An arginine stands out from an alanine-rich helix on the target, an amidohydrolase-related domain-containing protein from Sphingomonas. Among its small neighbours, it offers a long hydrocarbon stem and a positively charged tip. The binder facing it is a helical minibinder of 64 residues. All structures and binding outcomes here are computed predictions, not laboratory measurements.

Target sequence: MVKRIDAHQHFWCYRAAEYGWIQPGSVLARDRLPVDVRPALEAAAFDGCIAVQACHGAAETDWLLALAEANSWIMGVVGWVDLTAPDVAVQLDRHASRSLVGIRHIAQDEPDPRYLLREDVLRGVRTILARGLAYDILVRGPAQLACVSDLLEAAGPGSLVLDHGGKPDIAGGEWGPWARTIAAIAAFPGVTCKLSGLVTEADHAAWSQTDIARYLDHLLACFGPDRLIFGSDWPVCLLAAEHAAVVDLVETFVARACPGHRDAIFGGTAACVYRLSTIEDGLS

Starting binder sequence: MREYAERLMRDKAALRRAIRQLLREGRFEELRELSQAMTPEEQVIFRRILRQVVPEEIPAEARR

A model of the two together, with the target as the first chain:
């Protein structure tokens, strides 16, 4: 049975010092816990989710793994390790859990647009991939996105996931450089793309499905229907849309453009890429 | 598509020209289909050429 999975969402105990990227007073500046998302997941008939890191720290990853142990519908965790350290393997051993399915670093916030091409970072990424974990690629802007093909070449075999379609500036009308760079990235067969986080790159108050459809169509053209993964990016998506509206956006797109791939995009591909195990087996 | 990919692999200048044309014309689905018709070893060559061409080929105005 193909599980329906929200493959990209976050939890946090809000502390401004730990989540400096969260605007004070915004809808995000509060605790975001399993109880807060569960009704939305149930209303959209999701069987589970993957929880993704939102800050840099071993404590957050430990906490997310504990949440997954306590809530079987949290089917995997994309955590964080310091990729630059010589002891990435030891950090991974510290977090050893059947729920740890991948690693992400928030490269979009790095001042060096070539951060992911540093030799120490590449070594870290290779260590993650050698352990059978996915690496989630989080970049923003043309300088960082242009580095992704070099990262993919240097990282070698393994599951790499491009988060949020590479975060095109939809509100600003970005197209040409993004579109061509996506084509180069998608030529690597080991990379998949999350259809997630696009509403937050659009005009938060005024976006329509039409504004975003062009970007979804391009991602489909480049990656094909078997390398796309749905994610809500809840609660970050709340800057621009409720969870149900994000689901509706991608459901409407899939129904029009690739209806035979709905089960794959809404769960099957994530289960494969992140090596999600069945809950009945309980193995780690 | 396989026969076409085979012809292009025998002449890398023709492959580069074909990739350049597909990018200039916005034919991204066809670019993907061409790559998918290639062997893994051929795909390495394809990606290397594509990576070289992508920065060269779109005038700033066409990127909007």
């Amino acid at each position: 049975m193909v599980k329906r999975i929200d493959a990209h969402q976050h939890f946090w105990c809000y502390r401004a010092a730990e989540y400096g990227w969260i605007q004070p007073g915004s809808v995000l500046a509060r605790d975001r816990l399993p109880v807060d998302v569960r009704p939305a997941l149930e209303a959209a008939a999701f069987d589970g989710c993957i929880a993704v890191q939102a800050c840099h720290g071993a404590a957050e990853t430990d906490w997310l793994l504990a949440l997954a142990e306590a809530n079987s519908w949290i089917m995997g965790v994309v955590g964080w390790v310091d990729l630059t350290a010589p002891d990435v393997a030891v950090q991974l051993d510290r977090h050893a859990s059947r729920s740890l399915v991948g690693i992400r670093h928030i490269a979009q916030d790095e001042p060096d647009p070539r951060y992911l091409l540093r030799e120490d970072v590449l070594r870290g990424v290779r260590t993650i991939l050698a352990r059978g974990l996915a690496y989630d690629i989080l970049v923003r802007g043309p300088a960082q996105l242009a580095c992704v093909s070099d990262l993919l070449e240097a990282a070698g075999p393994g599951s790499l996931v491009l988060d949020h379609g590479g975060k095109p500036d939809i509100a600003g009308g970005e197209w040409g450089p993004w579109a061509r760079t996506i084509a180069a990235i998608a030529a690597f067969p080991g990379v998949t793309c999350k259809l997630s986080g696009l509403v937050t790159e659009a005009d938060h108050a005024a976006w329509s499905q039409t504004d975003i459809a062009r970007y979804l169509d391009h991602l489909l053209a480049c990656f094909g229907p078997d390398r796309l993964i749905f994610g809500s990016d809840w609660p970050v998506c709340l800057l621009a849309a409720e969870h149900a509206a994000v689901v509706d956006l991608v459901e409407t797109f899939v129904a029009r453009a690739c209806p035979g791939h709905r089960d794959a995009i809404f769960g099957g591909t994530a289960a494969c890429v992140y090596r999600l195990s069945t809950i009945e087996d309980g193995l780690s | 598509m396989r026969e076409y990919a085979e012809r292009l692999m025998r002449d890398k200048a023709a492959l580069r020209r074909a990739i350049r044309q597909l990018l200039r014309e916005g034919r991204f689905e066809e670019l993907r289909e061409l790559s998918q018709a290639m062997t893994p070893e051929e795909q390495v060559i394809f990606r290397r050429i594509l990576r070289q061409v992508v920065p060269e080929e779109i005038p700033a105005e066409a990127r909007r």

The arginine is target R180, and binder residues L23, F28, V54 and E57 initially lie against it. Binder helix 3 also meets the target around A221, while helix 4 runs past target A184, A187 and F188 and reaches D150. Each round makes substitutions in the parent, the best design so far, and is judged against it.

## Round 1: E57N

With E57N, in helix 4, the design is predicted to bind much more weakly. The glutamate rests against target R180. Asparagine keeps that contact and adds a backbone hydrogen bond, but it removes a negative charge beside the arginine, which probably matters more. The parent keeps E57.

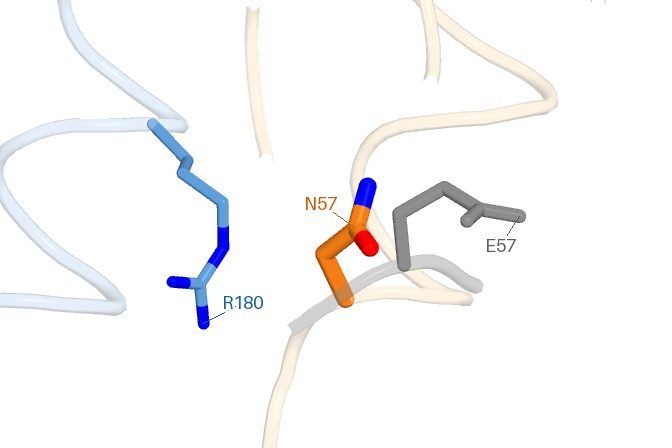
E57N beside target R180, with the old side chain in gray, the new one in orange and the target residue in blue. Dashes in these pictures mark polar contacts in a single prediction; some don't hold up in repeat predictions, and the text doesn't count them.

## Round 2: R64Y

R64Y, at the binder's C-terminus, gives a design predicted to bind more weakly. The arginine has no lasting contact with the target, and tyrosine only grazes target P142 and A143. These contacts do not explain the loss, and the substitution is dropped.

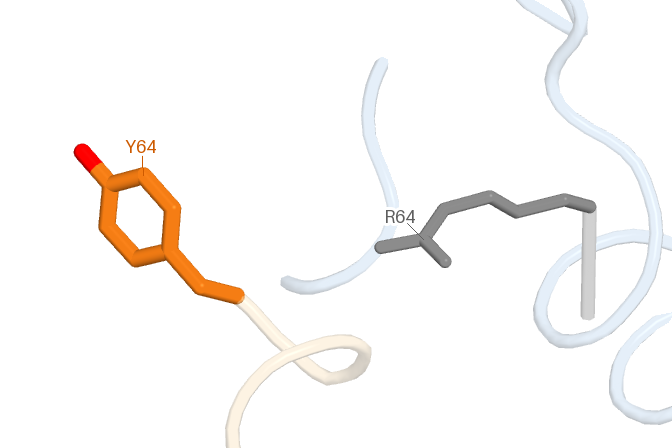
R64Y, with the old binder laid onto the new pose and no target residue near enough to draw.

## Round 3: S35N

The S35N variant is predicted to bind more tightly. Serine at this helix 3 position does not engage the target, whereas asparagine forms a hydrogen bond to the backbone of target A187. Alanine's side chain offers nothing polar, but the longer amide apparently reaches the main chain behind it. This design becomes the parent.

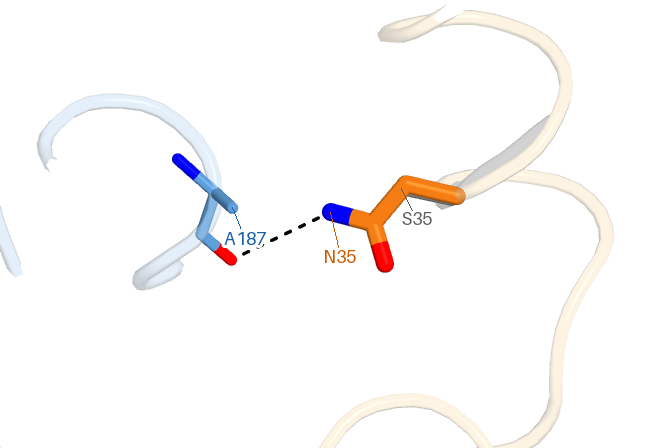
S35N and target A187.

## Round 4: E29R+I58D

Together, E29R+I58D yield a design predicted to bind more tightly. Binder position 29, in helix 3, only brushes target A221 with either side chain. In helix 4, I58 lies against target P177, while its replacement, aspartate, forms a salt bridge with target R180. That charge pair is a plausible source of the gain, but neither substitution is tested alone. Both are carried forward.

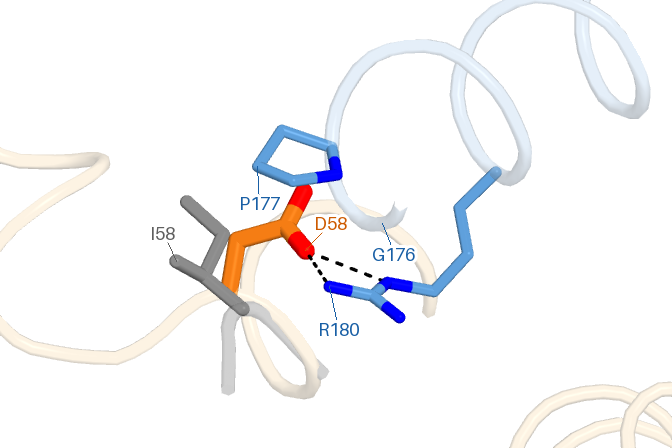
I58D with target G176, P177 and R180.

## Round 5: R32H

The binder carrying R32H is predicted to bind far more weakly. In the parent, R32 extends from helix 3, hydrogen-bonds to the backbone of target A221 and lies along A221, F223 and G224. Histidine is shorter and mostly neutral, so it probably cannot do the same. The variant cannot be placed reliably on the target, leaving its contacts unknown. R32 stays.

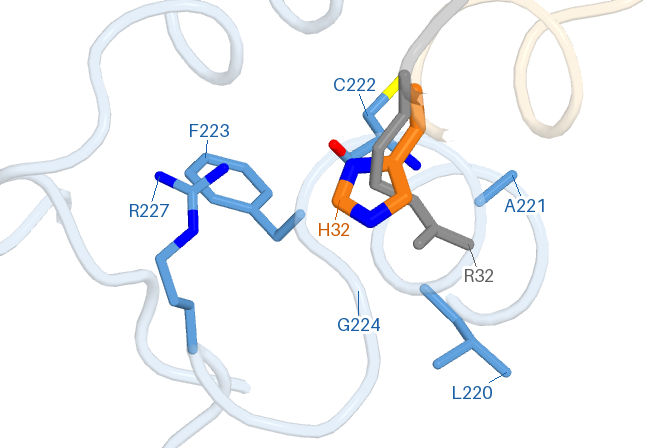
R32H with target residues L220 to G224 and R227.

## Round 6: E6R

E6R leaves predicted binding about the same. Neither side chain at this helix 1 position holds a contact with the target, which may be why even a charge reversal passes unnoticed. The parent is unchanged.

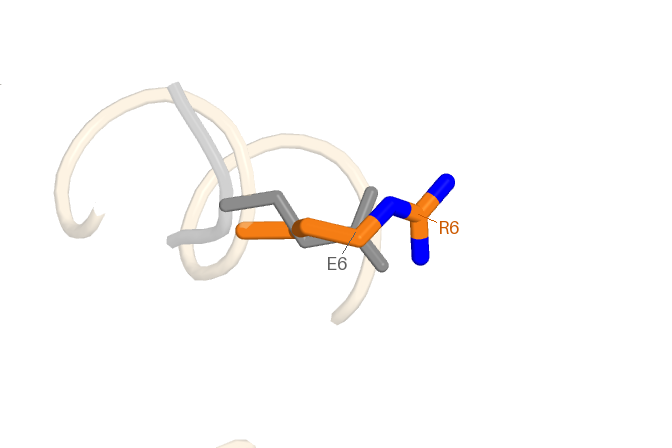
E6R, with no target residue close enough to show.

## Round 7: L23N

After L23N, in helix 2, the design is predicted to bind much more weakly. The parent's leucine only skims target R180 and A183, and asparagine skims R180 alone. Elsewhere, binder F28 loses its contact with target A179, while binder R51 gains packing against target D150. These are small changes for so large a loss. Leucine may help hold nearby side chains such as F28 in place, a hydrophobic role that an amide would fill poorly. L23 is retained.

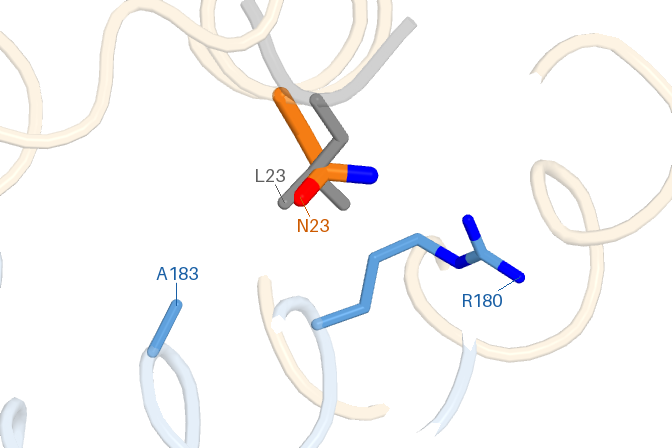
L23N near target R180 and A183.

## Round 8: R32W+R51Y

The double variant R32W+R51Y is predicted to bind far more weakly. It removes both the arginine that bonds to the backbone of target A221 and, in helix 4, an arginine that rests on target S149 and F188 and forms salt bridges with D150 and E153. Neutral aromatic rings cannot reproduce those charge pairs. No dependable arrangement of the complex emerges, and the loss cannot be divided between the substitutions. Neither is kept.

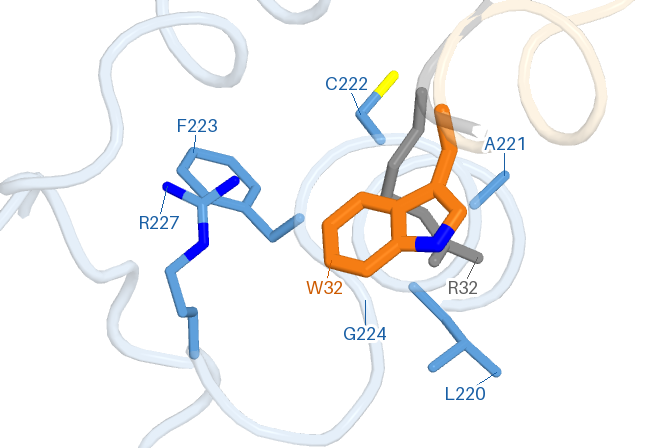
R32W, with the variant laid onto the earlier design's pose, beside target L220 to G224 and R227.

## Round 9: L50Q

L50Q produces a binder predicted to bind much more weakly. Leucine in helix 4 sits against the methyl group of target A184, whereas glutamine hydrogen-bonds to the backbone of target A183, and the binder shifts. Binder R47 gains a salt bridge with target E153, but binder F28 loses target A179 and R180, and binder N35 loses its bond to target A187. The new polar contacts seem a poor exchange for the original fit, and L50 stays.

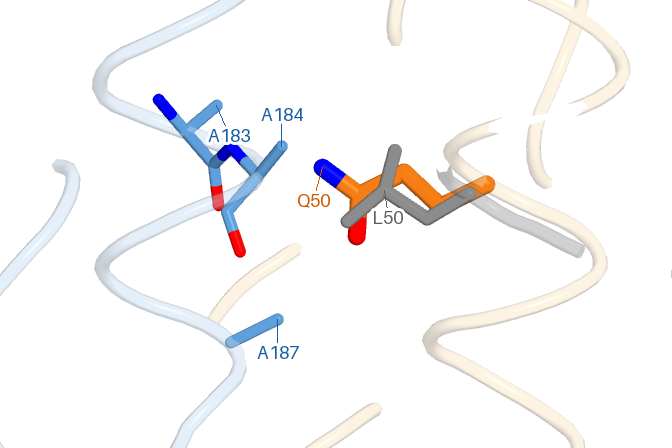
L50Q with target A183, A184 and A187.

## Round 10: F28W+V54K

With F28W+V54K, the design is predicted to bind far more weakly. In the parent, F28 of helix 3 nestles among target A179, R180, A183, H218 and C222, and V54 of helix 4 leans on target R180. The variant docks differently: tryptophan meets target L33, P34, L67, A70 and N71, with a backbone hydrogen bond to target W63, and lysine finds no steady partner. The larger ring may crowd the original site, or lysine may repel R180, but this pair cannot distinguish the two. Both are discarded.

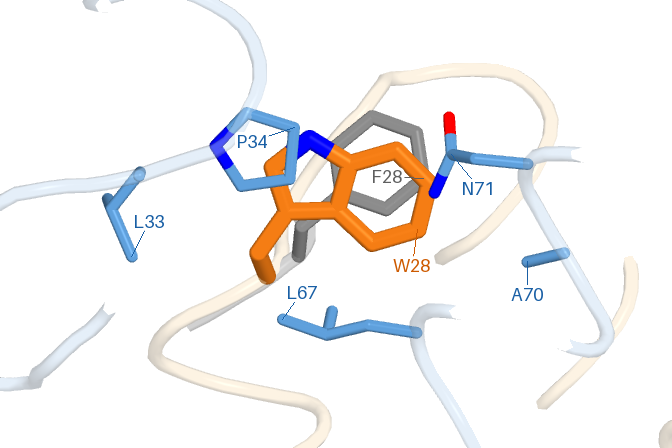
F28W, with the old binder laid onto the new pose, beside target L33, P34, L67, A70 and N71.

## Round 11: L50A

The L50A variant is predicted to bind much more weakly. Alanine loses leucine's contact with target A184, and added packing of binder R51 against target E153 does not compensate. Read alongside L50Q, this suggests that the position needs both reach and nonpolar character: glutamine has only the first, alanine only the second. The parent keeps leucine.

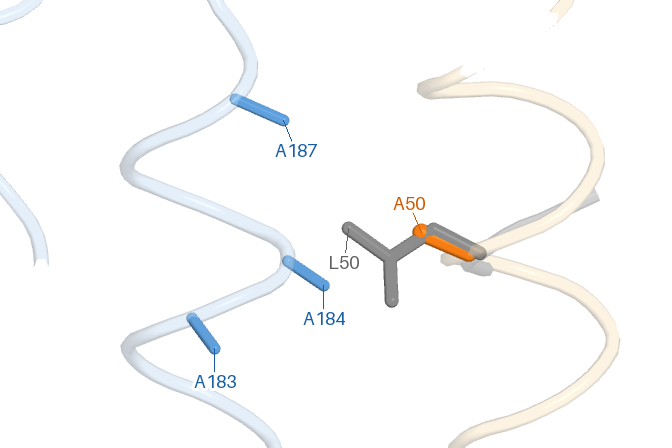
L50A with target A183, A184 and A187.

## Round 12: P59A

P59A, in helix 4, gives a design predicted to bind more tightly. Neither proline nor alanine holds a contact with the target, but nearby binder E61 gains a salt bridge with target R180. Proline lacks the backbone NH used in helical hydrogen bonding, so replacing it may let the end of the helix settle and present E61. This variant becomes the parent.

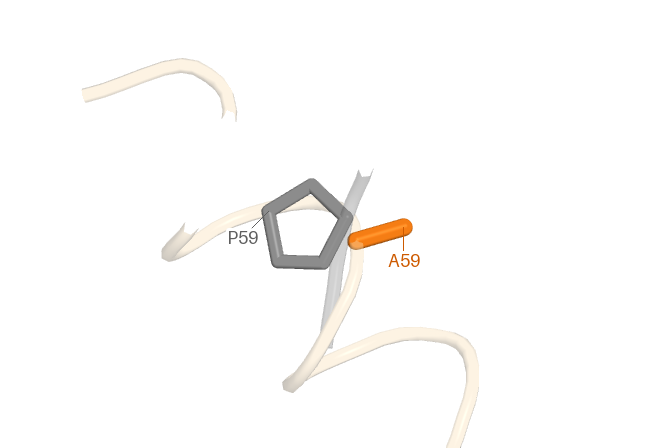
P59A, with no target residue within drawing distance.

## Round 13: V54I+A60L

V54I+A60L is predicted to bind about as tightly as the parent. Both positions are in helix 4. Isoleucine preserves valine's contact with target R180 and adds target A184, while position 60 stays out of the interface. Binder R51 meanwhile loses its contact with target F188, so gain and loss may cancel. The pair is not adopted.

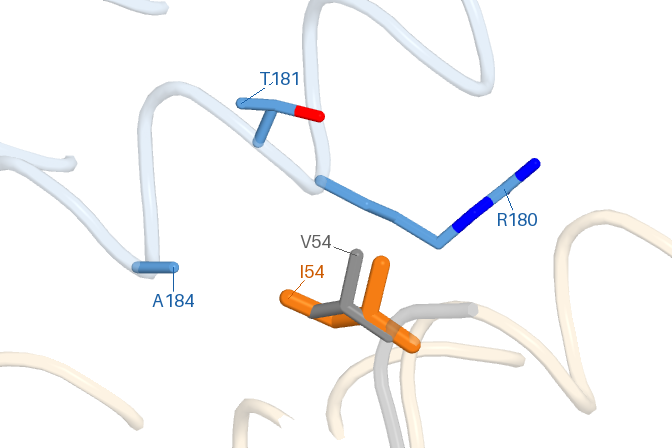
V54I with target R180, T181 and A184.

## Round 14: F28Y

F28Y makes no appreciable difference to predicted binding. Tyrosine touches target A179, R180, A183, H218 and C222 just as phenylalanine does, suggesting that the shared ring does the work and the hydroxyl adds little. F28 remains.

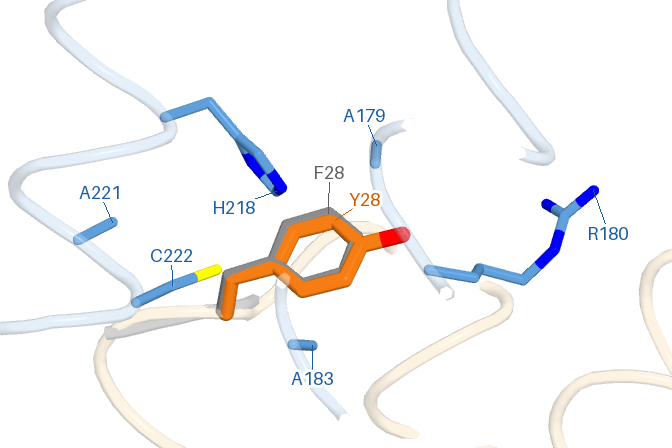
F28Y among target A179, R180, A183, H218, A221 and C222.

## The final design

The best design is the one from round 12, carrying E29R+S35N+I58D+P59A. It is predicted to bind much more tightly than the starting binder, and its interface is modelled with confidence.

Final binder sequence: MREYAERLMRDKAALRRAIRQLLREGRFRELRELNQAMTPEEQVIFRRILRQVVPEEDAAEARR

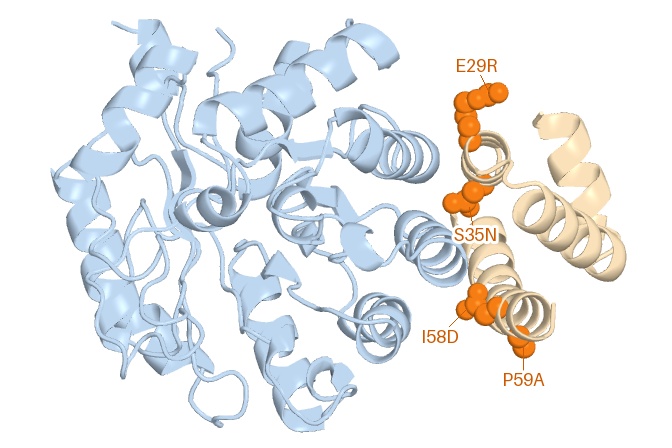
The whole final complex, with the target in pale blue, the binder in pale orange and side chains that differ from the start as orange spheres.

## What this target wants

The predictions favor surrounding target R180 with both nonpolar packing and negative charge. Binder F28, V54 and E57 rest against it, while D58 and E61 form salt bridges with it. Alanine is preferred to proline at binder position 59, apparently because it helps position the acidic end of the helix.

Along the target's alanine-rich surface, they favor phenylalanine or tyrosine at binder position 28 and leucine at 50, with leucine at 23 as a likely support. Polar contacts complete the interface: binder R32 and N35 reach the target backbone at A221 and A187, and binder R51 pairs with target D150 and E153. Binder R29 and R47 add packing, though neither is tested alone.

The predictions argue against removing the charge at binder position 57, putting an amide at 23 or 50, shortening L50, replacing R32 or placing tyrosine at 64. F28W+V54K and R32W+R51Y are disfavored as pairs. An added hydrogen bond appears to help only when the existing packing and charge complementarity survive.